# Mutating an antibody Fv against an acyl-CoA thioesterase

The site on this acyl-CoA thioesterase from Alphaproteobacteria poses a mixed chemical problem. It offers strand backbone with hydrogen-bonding groups to satisfy, a nonpolar helix surface, and aromatic side chains set among acids and arginines. A binder has to meet all of these at once, and any polar group it buries gives up water and needs a partner in return.

Target sequence: MPADANPAGDIFGGWLMAHMDMAAGIVAARHCKGRAATVAVEAMKFLQPVRVGDEVSVYADLVQTGRTSMTIDVEAWRRDRTGDERSRVTQARFIFVALDAERRSRVIPRSESEDASNQSQ

Starting antibody Fv: VH: EVQLVESGGGVVQPGRSLRLSCAASGFTFDDYYMHWVRQAPGKGLEWVAVIYLDDSDKYYADSVKGRFTISRDNSKSTLYLQMNNLRAEDTAVYYCARQPPTGGGGIYIIGTYLDYWGQGTLVTVSS VL: QSVLTQPPSVSAAPGQKVTISCSGSSSNIGSFYVSWYQQLPGTAPKLLIYDDDERPSGIPDRFSGSKSGTSATLGITGLQTGDEADYYCGTREDGTRYFVFGGGTKLTVL

Computed backbone of the complex, before any changes:
């Protein structure tokens, strides 16, 4: 049992994962201009526990766009109640897929070069 | 008032090293991705490196990989660039710049722009 | 060479309007917001426009940005001699953590 994930005074890792996923989801939805869903979490590192009363900040950055997928770096940091100590709690790479109305994967819209029109100079 | 002040530039011979510093004030340095950008005399801007919120995540332009190391000391609000095996092509004014997070409530999206720049420090590599 | 293409120079008379173009590709301008930087002679770059068309506090509304497809445009109206500077577009490159910049455009106010 991963008992250290839920000791008294520590926040369960599910809560942290949900906040990291939410941050990545905002980036993904904005980028693909629509619905997106998490399909993978890679290179996950749990570095420090989060305690009740800690302030948690999550930072998300889009790194790569595939045909239907988006790769987003996410890191989470804690600061204690006094604000004196700050440390990285978790980092991971989230993979999102753009979805259509039927929740199937869809091609991420991209702007094409204006030069591709070829009808004007 | 946000300030970024570079120092440590000078004239050096090829193959030598220099360490640049960028002292930050007027903002919470720990929350910003930090960059070095350089500009050769009479030329345009060239991105050099980025460091995330601590020394764990660093990325470099191909032209400097293996020779330059970006680092930060959050307790001193200071960014560094260690430049080894300098070449004539490294002659430039070196700027530090910050990349801001946006958002609130504990959720931040990293911006795609550099909102404040230092005044730069000149590095000249010549025989 | 520069991933983003800008004209090397533009000029116009005081009081007039000028535009400066920035051409890229789907992997940069087509995927990420564009920012614009002003570099007055002998000074550091200064952010003029971010997120394609937003102005930081203190930037007058005679500076504007727009994007269409994989091209971005900086517009400057009511030109003043103090606007003589080099102007750079910048953005991210997809699949990297790099910033990429245009080659710069020298604005002369005649």
């Amino acid at each position: 049992m991963p008992a250290d994930a839920n000791p008294a005074g520590d926040i369960f890792g599910g809560w942290l994962m949900a906040h990291m996923d939410m941050a990545a989801g905002i980036v993904a939805a904005r980028h693909c201009k629509g619905r997106a869903a998490t399909v993978a979490v890679e290179a996950m590192k749990f570095l420090q526990p989060v305690r009740v009363g800690d302030e948690v900040s999550v930072y998300a950055d889009l790194v790569q766009t595939g045909r239907t997928s988006m790769t987003i770096d996410v890191e989470a940091w804690r600061r204690d109640r006094t604000g004196d100590e700050r440390s990285r709690v978790t980092q991971a790479r989230f993979i999102f897929v753009a979805l259509d109305a039927e929740r199937r994967s869809r091609v991420i819209p991209r702007s094409e070069s204006e030069d591709a029109s070829n009808q004007s100079q | 008032e946000v300030q970024l002040v570079e120092s440590g530039g000078g004239v050096v011979q090829p193959g030598r090293s220099l360490r640049l510093s960028c002292a930050a004030s007027g903002f919470t340095f720990d929350d910003y991705y930090m960059h070095w950008v350089r500009q050769a005399p009479g030329k345009g801007l060239e991105w050099v490196a980025v460091i995330y919120l601590d020394d764990s995540d660093k990325y470099y332009a191909d032209s400097v990989k293996g020779r330059f190391t970006i680092s930060r000391d959050n307790s001193k609000s200071t960014l560094y660039l260690q430049m080894n095996n300098l070449r004539a092509e490294d002659t430039a004014v070196y700027y530090c710049a910050r990349q801001p997070p946006t958002g609130g409530g504990g959720i931040y999206i990293i911006g795609t722009y550099l909102d404040y720049w230092g005044q730069g420090t000149l590095v000249t590599v010549s025989s | 060479q520069s991933v983003l293409t800008q004209p090397p120079s533009v000029s116009a008379a005081p009081g007039q309007k000028v535009t400066i173009s920035c051409s890229g590709s789907s992997s940069n301008i087509g995927s990420f917001y564009v920012s614009w930087y002003q570099q007055l002679p002998g000074t550091a770059p200064k952010l003029l426009i971010y997120d394609d068309d937003e102005r930081p506090s203190g930037i007058p509304d005679r500076f504007s940005g727009s994007k269409s497809g994989t091209s971005a445009t900086l517009g400057i109206t009511g030109l003043q001699t103090g606007d003589e500077a080099d102007y750079y577009c910048g953005t991210r490159e997809d699949g990297t953590r790099y910033f990429v910049f245009g080659g710069g455009t020298k604005l002369t106010v005649l």

All structures and binding effects here are model predictions, and experiments might show something different. HC and LC mark the antibody's heavy and light chains, with residues numbered sequentially along each chain instead of by an antibody scheme. Each mutant is made from the running best and compared with it.

## LC D94N

LC D94, in CDR-L3, rests against target Q64 and T65 and hydrogen-bonds to T65, including its backbone. With asparagine here, the Fv is predicted to bind better, and the mutation is carried forward.

N94 keeps the Q64 contact and the backbone hydrogen bond but gives up the other T65 contacts. Elsewhere, HC I110 gains contact with target A60, and LC R92 loses its hydrogen bond to the target L62 backbone. These changes do not clearly explain the gain. One possibility is that a neutral amide keeps the useful bond while costing less to desolvate than a carboxylate.

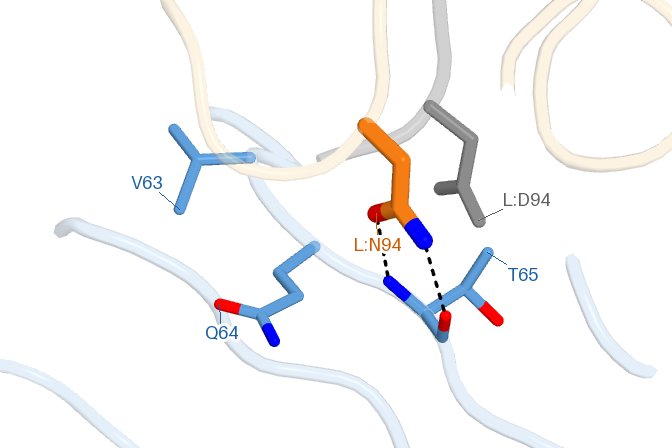
LC D94N beside target V63, Q64 and T65, with the old side chain gray, the new one orange and target residues blue. Each close-up shows one of several predicted models, with close polar atoms joined by dashes; the text follows the consensus of the predictions, so the two can differ.

## HC D54L

In CDR-H2, HC D54 lies against target W77 and forms a salt bridge with target R88. The leucine mutant is predicted to bind worse and is set aside.

L54 touches both residues but cannot pair with the arginine's charge, and the hydrogen bond from HC Y33 to target E75 also disappears. Nonpolar contact seems a poor exchange for the salt bridge, even beside a tryptophan.

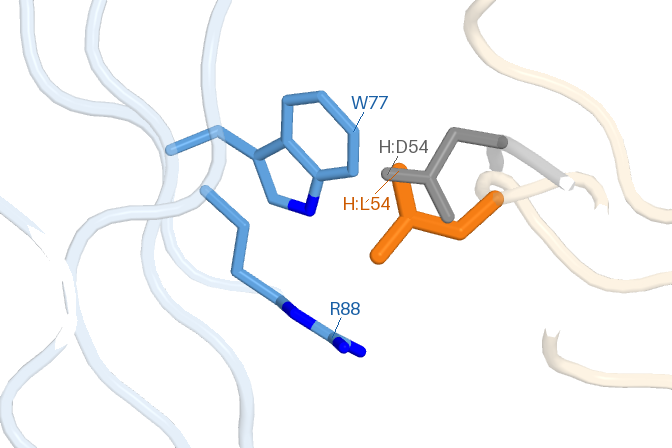
HC D54L with target W77 and R88.

## HC Y108W

HC Y108, in CDR-H3, sits against target S57 and Y59 while its backbone hydrogen-bonds to the backbones of target V58 and A60. Tryptophan leaves predicted binding about the same, so tyrosine stays.

W108 retains the backbone bonds and the Y59 contact but loses S57. Much of this position's contribution probably comes from its main chain, which the larger ring leaves in place.

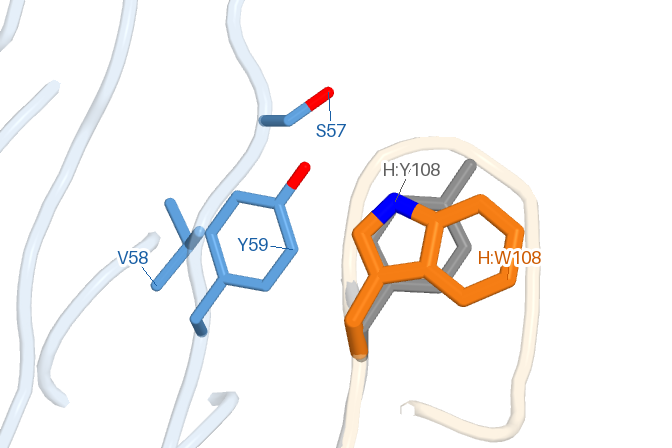
HC Y108W with target S57, V58 and Y59.

## LC G95M

LC G95, in CDR-L3, makes a backbone-to-backbone hydrogen bond with target V63. Given a methionine here, the antibody is predicted to bind far worse, and the mutation is dropped.

M95 finds no lasting contact with the target, and the pose shifts. The heavy chain is affected too: HC Y33 loses target E75, HC P101 loses target Y59, and HC I109 loses target I26. Glycine probably allows a close approach or a backbone conformation that methionine cannot, so a local change disturbs the wider interface.

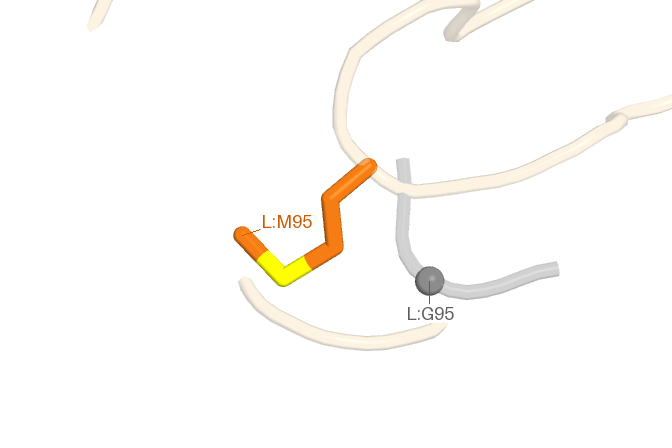
LC G95M, with the earlier binder overlaid on the mutant's pose and no target residue near enough to draw.

## HC L53R

HC L53, in CDR-H2, nestles against the rings of target Y59 and W77. The arginine mutant is predicted to bind neither better nor worse, and leucine is retained.

R53 keeps both ring contacts and adds a hydrogen bond to Y59, but it brings positive charge close to target R86. HC I110 also loses its contact with target A60. The new bond and these costs may roughly cancel.

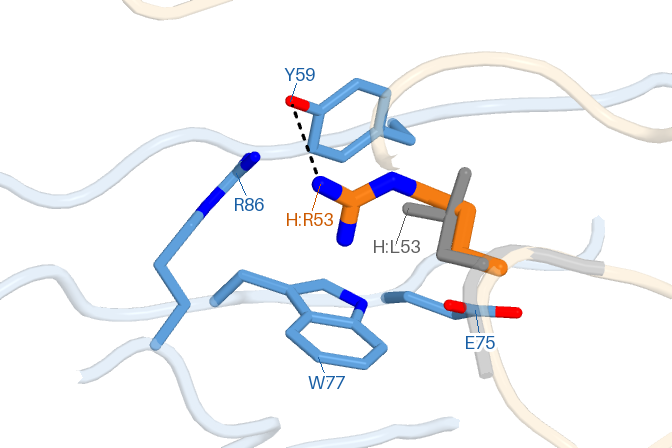
HC L53R with target Y59, E75, W77 and R86.

## HC S56Y

In the running best, HC S56 of CDR-H2 hydrogen-bonds to target R88. Swapping in tyrosine makes little difference to predicted binding, so the swap is not kept.

Y56 only grazes R88. The serine's bond appears dispensable, perhaps because HC D54 and D57 already engage that arginine.

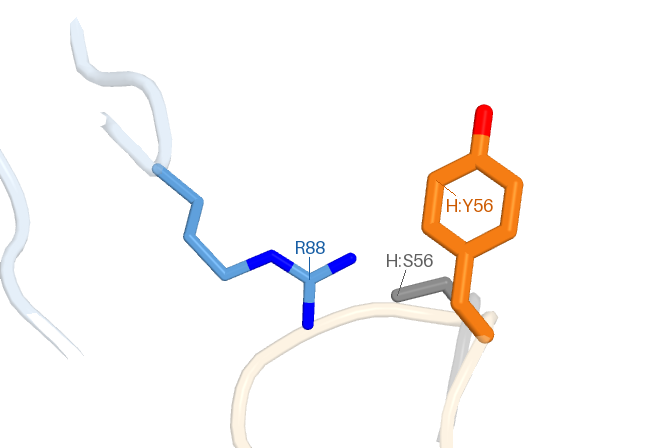
HC S56Y with target R88.

## HC D57E

HC D57, also in CDR-H2, forms a salt bridge with target R88 but sits near the like charge of target E75. The glutamate mutant is predicted to bind about as well, and aspartate stays.

The longer side chain leaves both residues and hydrogen-bonds to target Q91 instead. It plausibly breaks even by shedding a repulsion along with an attraction.

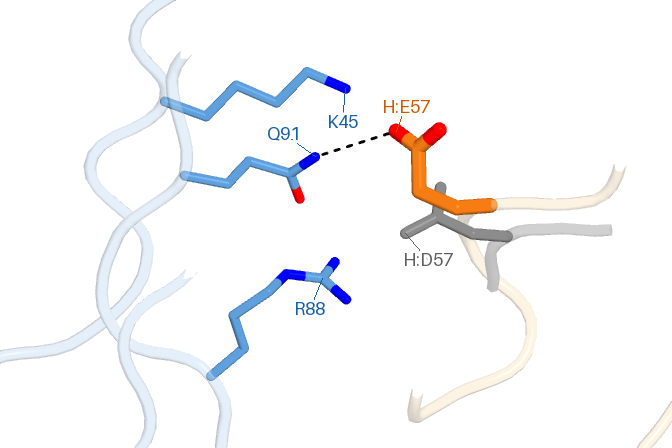
HC D57E with target K45, R88 and Q91.

## LC N94I

LC N94 touches target Q64 and hydrogen-bonds to the target T65 backbone. Isoleucine yields a mutant that is predicted to bind far worse, so asparagine remains.

I94 still meets Q64, but the T65 bond is gone, as is the neighbouring backbone bond between LC G95 and target V63. New hydrogen bonds from LC S31 to target T65 and from LC R92 to the target L62 backbone evidently do not compensate. The branched, nonpolar side chain probably loosens the hold of CDR-L3 on this strand.

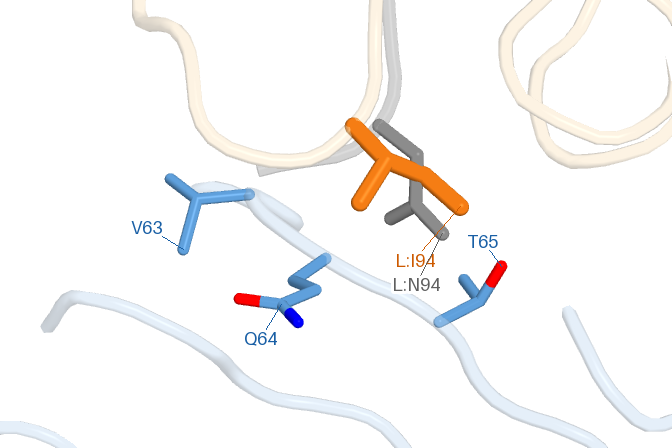
LC N94I with target V63, Q64 and T65.

## HC Y33R

HC Y33, in CDR-H1, hydrogen-bonds to target E75. This mutant is predicted to bind better and becomes the running best, now carrying HC Y33R alongside LC D94N.

R33 lies against target D61 and forms salt bridges with both D61 and E75, while HC D31 loses a hydrogen bond to target Y59. Charge complementarity is the likely reason for the gain: a long, positive side chain serves two neighbouring acids where the tyrosine hydroxyl reached just one.

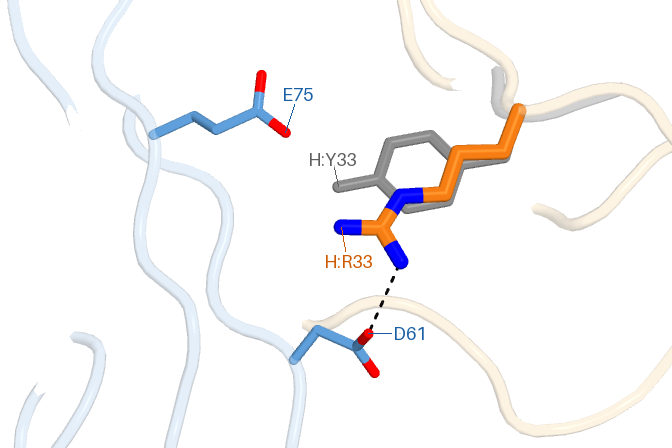
HC Y33R with target D61 and E75.

## LC N94I with HC R33 present

In the updated running best, LC N94 still contacts target Q64 and bonds to the target T65 backbone. On this background, the isoleucine mutant is predicted to bind worse and is not adopted.

I94 rests against both Q64 and T65 without the hydrogen bond. This time the bond from LC G95 to target V63 survives, which may explain the smaller penalty. Both backgrounds suggest that nonpolar contact cannot replace the bond to T65.

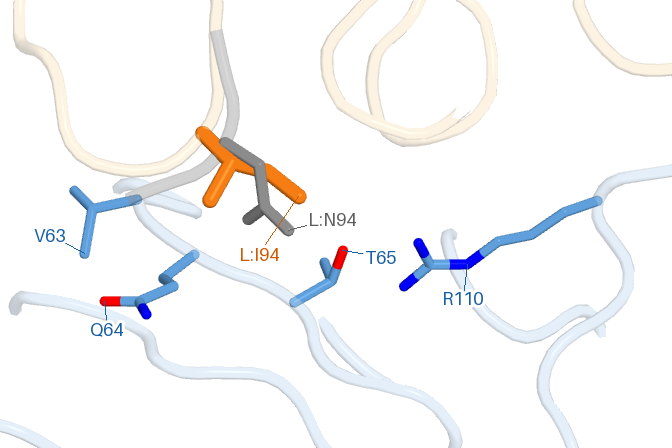
LC N94I on the HC R33 background, with target V63, Q64, T65 and R110.

## LC S26Y

LC S26, in CDR-L1, only brushes target R110. Predicted binding is essentially unchanged with tyrosine, and the running best keeps serine.

Y26 makes fuller contact with R110. That arginine lies in a target loop, where exposure and mobility may limit the value of extra contact.

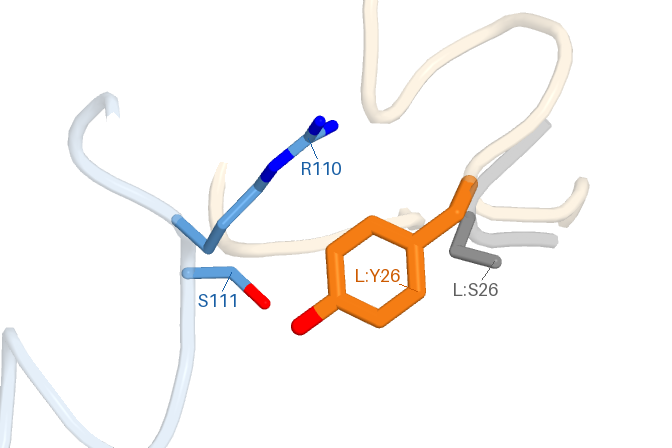
LC S26Y with target R110 and S111.

## HC I107M

From CDR-H3, HC I107 reaches M22 and A23 on a target helix. The model predicts similar binding for methionine, so isoleucine is left in place.

M107 touches the same residues. This patch appears to accept a branched or a flexible nonpolar side chain equally well.

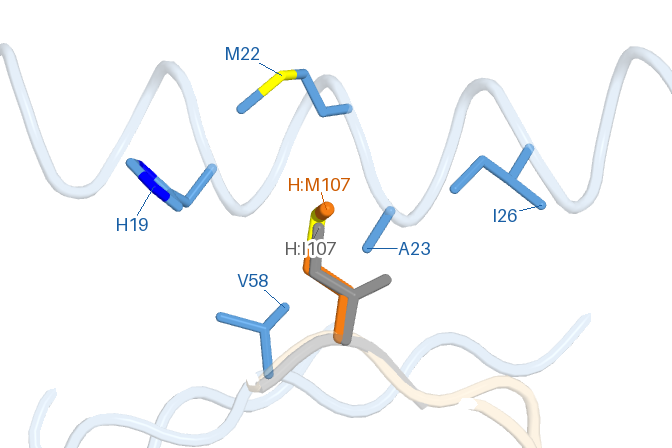
HC I107M with target H19, M22, A23, I26 and V58.

## LC G30Q

LC G30, in CDR-L1, makes only glancing contact with target R110. Glutamine brings no clear change in predicted binding and is not carried forward.

Q30 settles against R110, as tyrosine does from LC position 26, again without benefit. Unlike LC G95, this glycine seems to have room for a side chain.

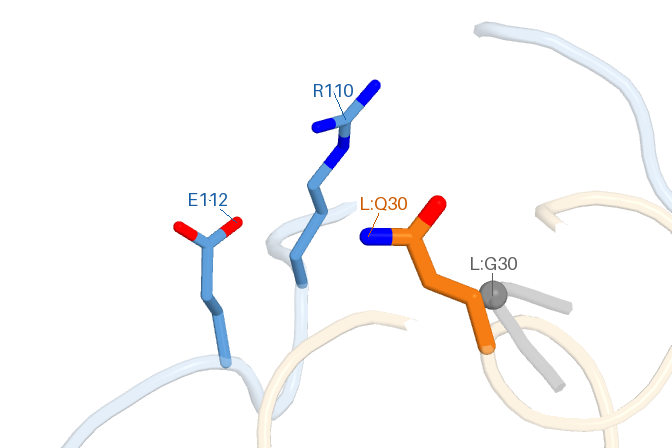
LC G30Q with target R110 and E112.

## HC I109V

HC I109, in CDR-H3, leans on target helix residues I26 and V27. Shortened to valine, it gives a mutant predicted to bind about equally well, and the running best stands.

V109 holds on to V27 but no longer reaches I26. That contact apparently contributes little by itself.

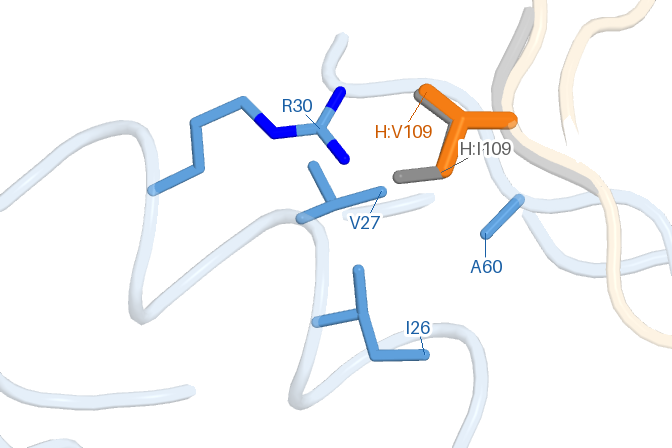
HC I109V with target I26, V27, R30 and A60.

## HC Y108F

HC Y108 contacts target S57 and Y59 and pairs its backbone with target V58 and A60. Removing its hydroxyl leaves predicted binding level, so tyrosine is kept.

F108 preserves all these interactions, although LC R97 loses contact with target V63. Together with the tryptophan mutant, this suggests that any of these aromatic rings will serve while the backbone pairing holds.

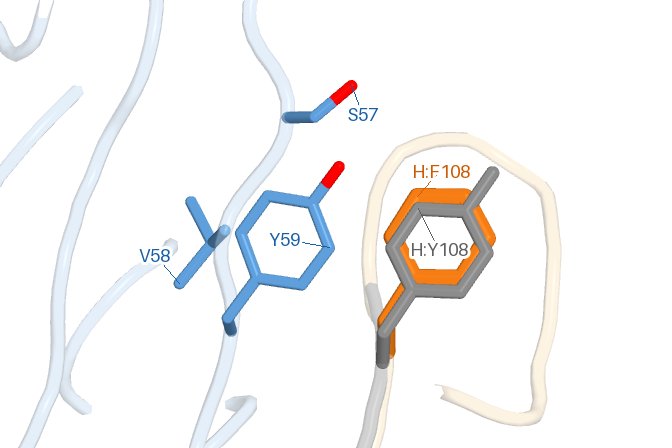
HC Y108F with target S57, V58 and Y59.

## LC Y33D

LC Y33, in CDR-L1, skims target R30. The aspartate mutant is predicted to bind much as before, and the mutation is set aside.

D33 makes no persistent target contact. It is probably too short to reach R30, and an opposite charge in the general vicinity is not enough for a salt bridge.

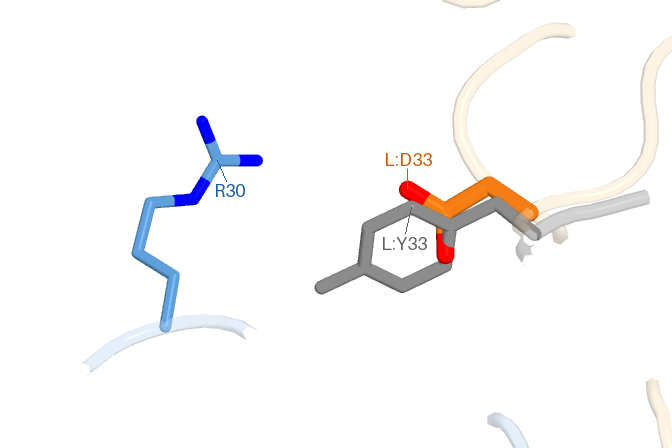
LC Y33D with target R30.

## LC N94Y

LC N94 sits against target Q64, hydrogen-bonded to the target T65 backbone. With tyrosine in its place, the Fv is predicted to bind worse, so asparagine stays.

Y94 retains only the Q64 contact. Its hydroxyl is polar but presumably too far out to replace the amide. Aspartate and asparagine both make the backbone bond, whereas isoleucine and tyrosine do not, which points to a need for a short polar side chain.

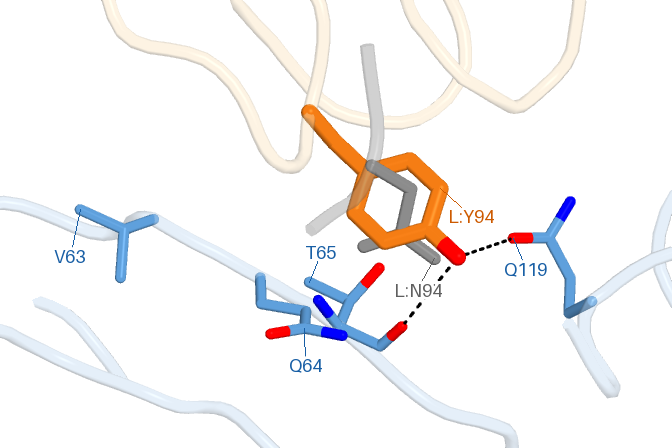
LC N94Y with target V63, Q64, T65 and Q119.

## The resulting design

The best design overall combines LC D94N and HC Y33R. It is predicted to bind far better than the starting Fv, and its interface is modelled with confidence.

Final sequence: VH: EVQLVESGGGVVQPGRSLRLSCAASGFTFDDYRMHWVRQAPGKGLEWVAVIYLDDSDKYYADSVKGRFTISRDNSKSTLYLQMNNLRAEDTAVYYCARQPPTGGGGIYIIGTYLDYWGQGTLVTVSS VL: QSVLTQPPSVSAAPGQKVTISCSGSSSNIGSFYVSWYQQLPGTAPKLLIYDDDERPSGIPDRFSGSKSGTSATLGITGLQTGDEADYYCGTRENGTRYFVFGGGTKLTVL

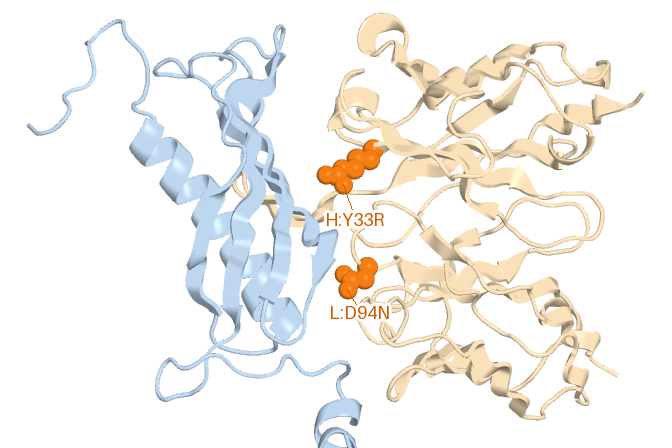
The whole final complex, with the target pale blue, the binder pale orange and the side chains that differ from the start as orange spheres.

## What this target wants

The predictions favor a binder that follows the target strand from V58 to T65 with backbone hydrogen bonds. HC G106, Y108 and I110 pair with target V58 and A60, while LC G95 and N94 bond to target V63 and T65. Glycine is preferred at LC 95 and a short, neutral amide at LC 94.

Around that strand, they favor opposite charges placed within reach. Arginine at HC 33 bridges target D61 and E75, and aspartate at HC 54 pairs with target R88. Salt bridges from HC D31 to target R86, LC R92 to target D61 and LC R97 to target D73 persist in the final model, though no mutant tests them.

The nonpolar contacts are more forgiving. Aliphatic side chains at HC 107 and 109 suit the target helix, each aromatic tried at HC 108 serves, and leucine or arginine at HC 53 can cover target Y59 and W77. Extra contact with target R110 brings no predicted gain. The changes to avoid are bulk at LC 95, side chains at LC 94 that cannot bond to the target T65 backbone, and trading the salt bridge at HC 54 for nonpolar contact.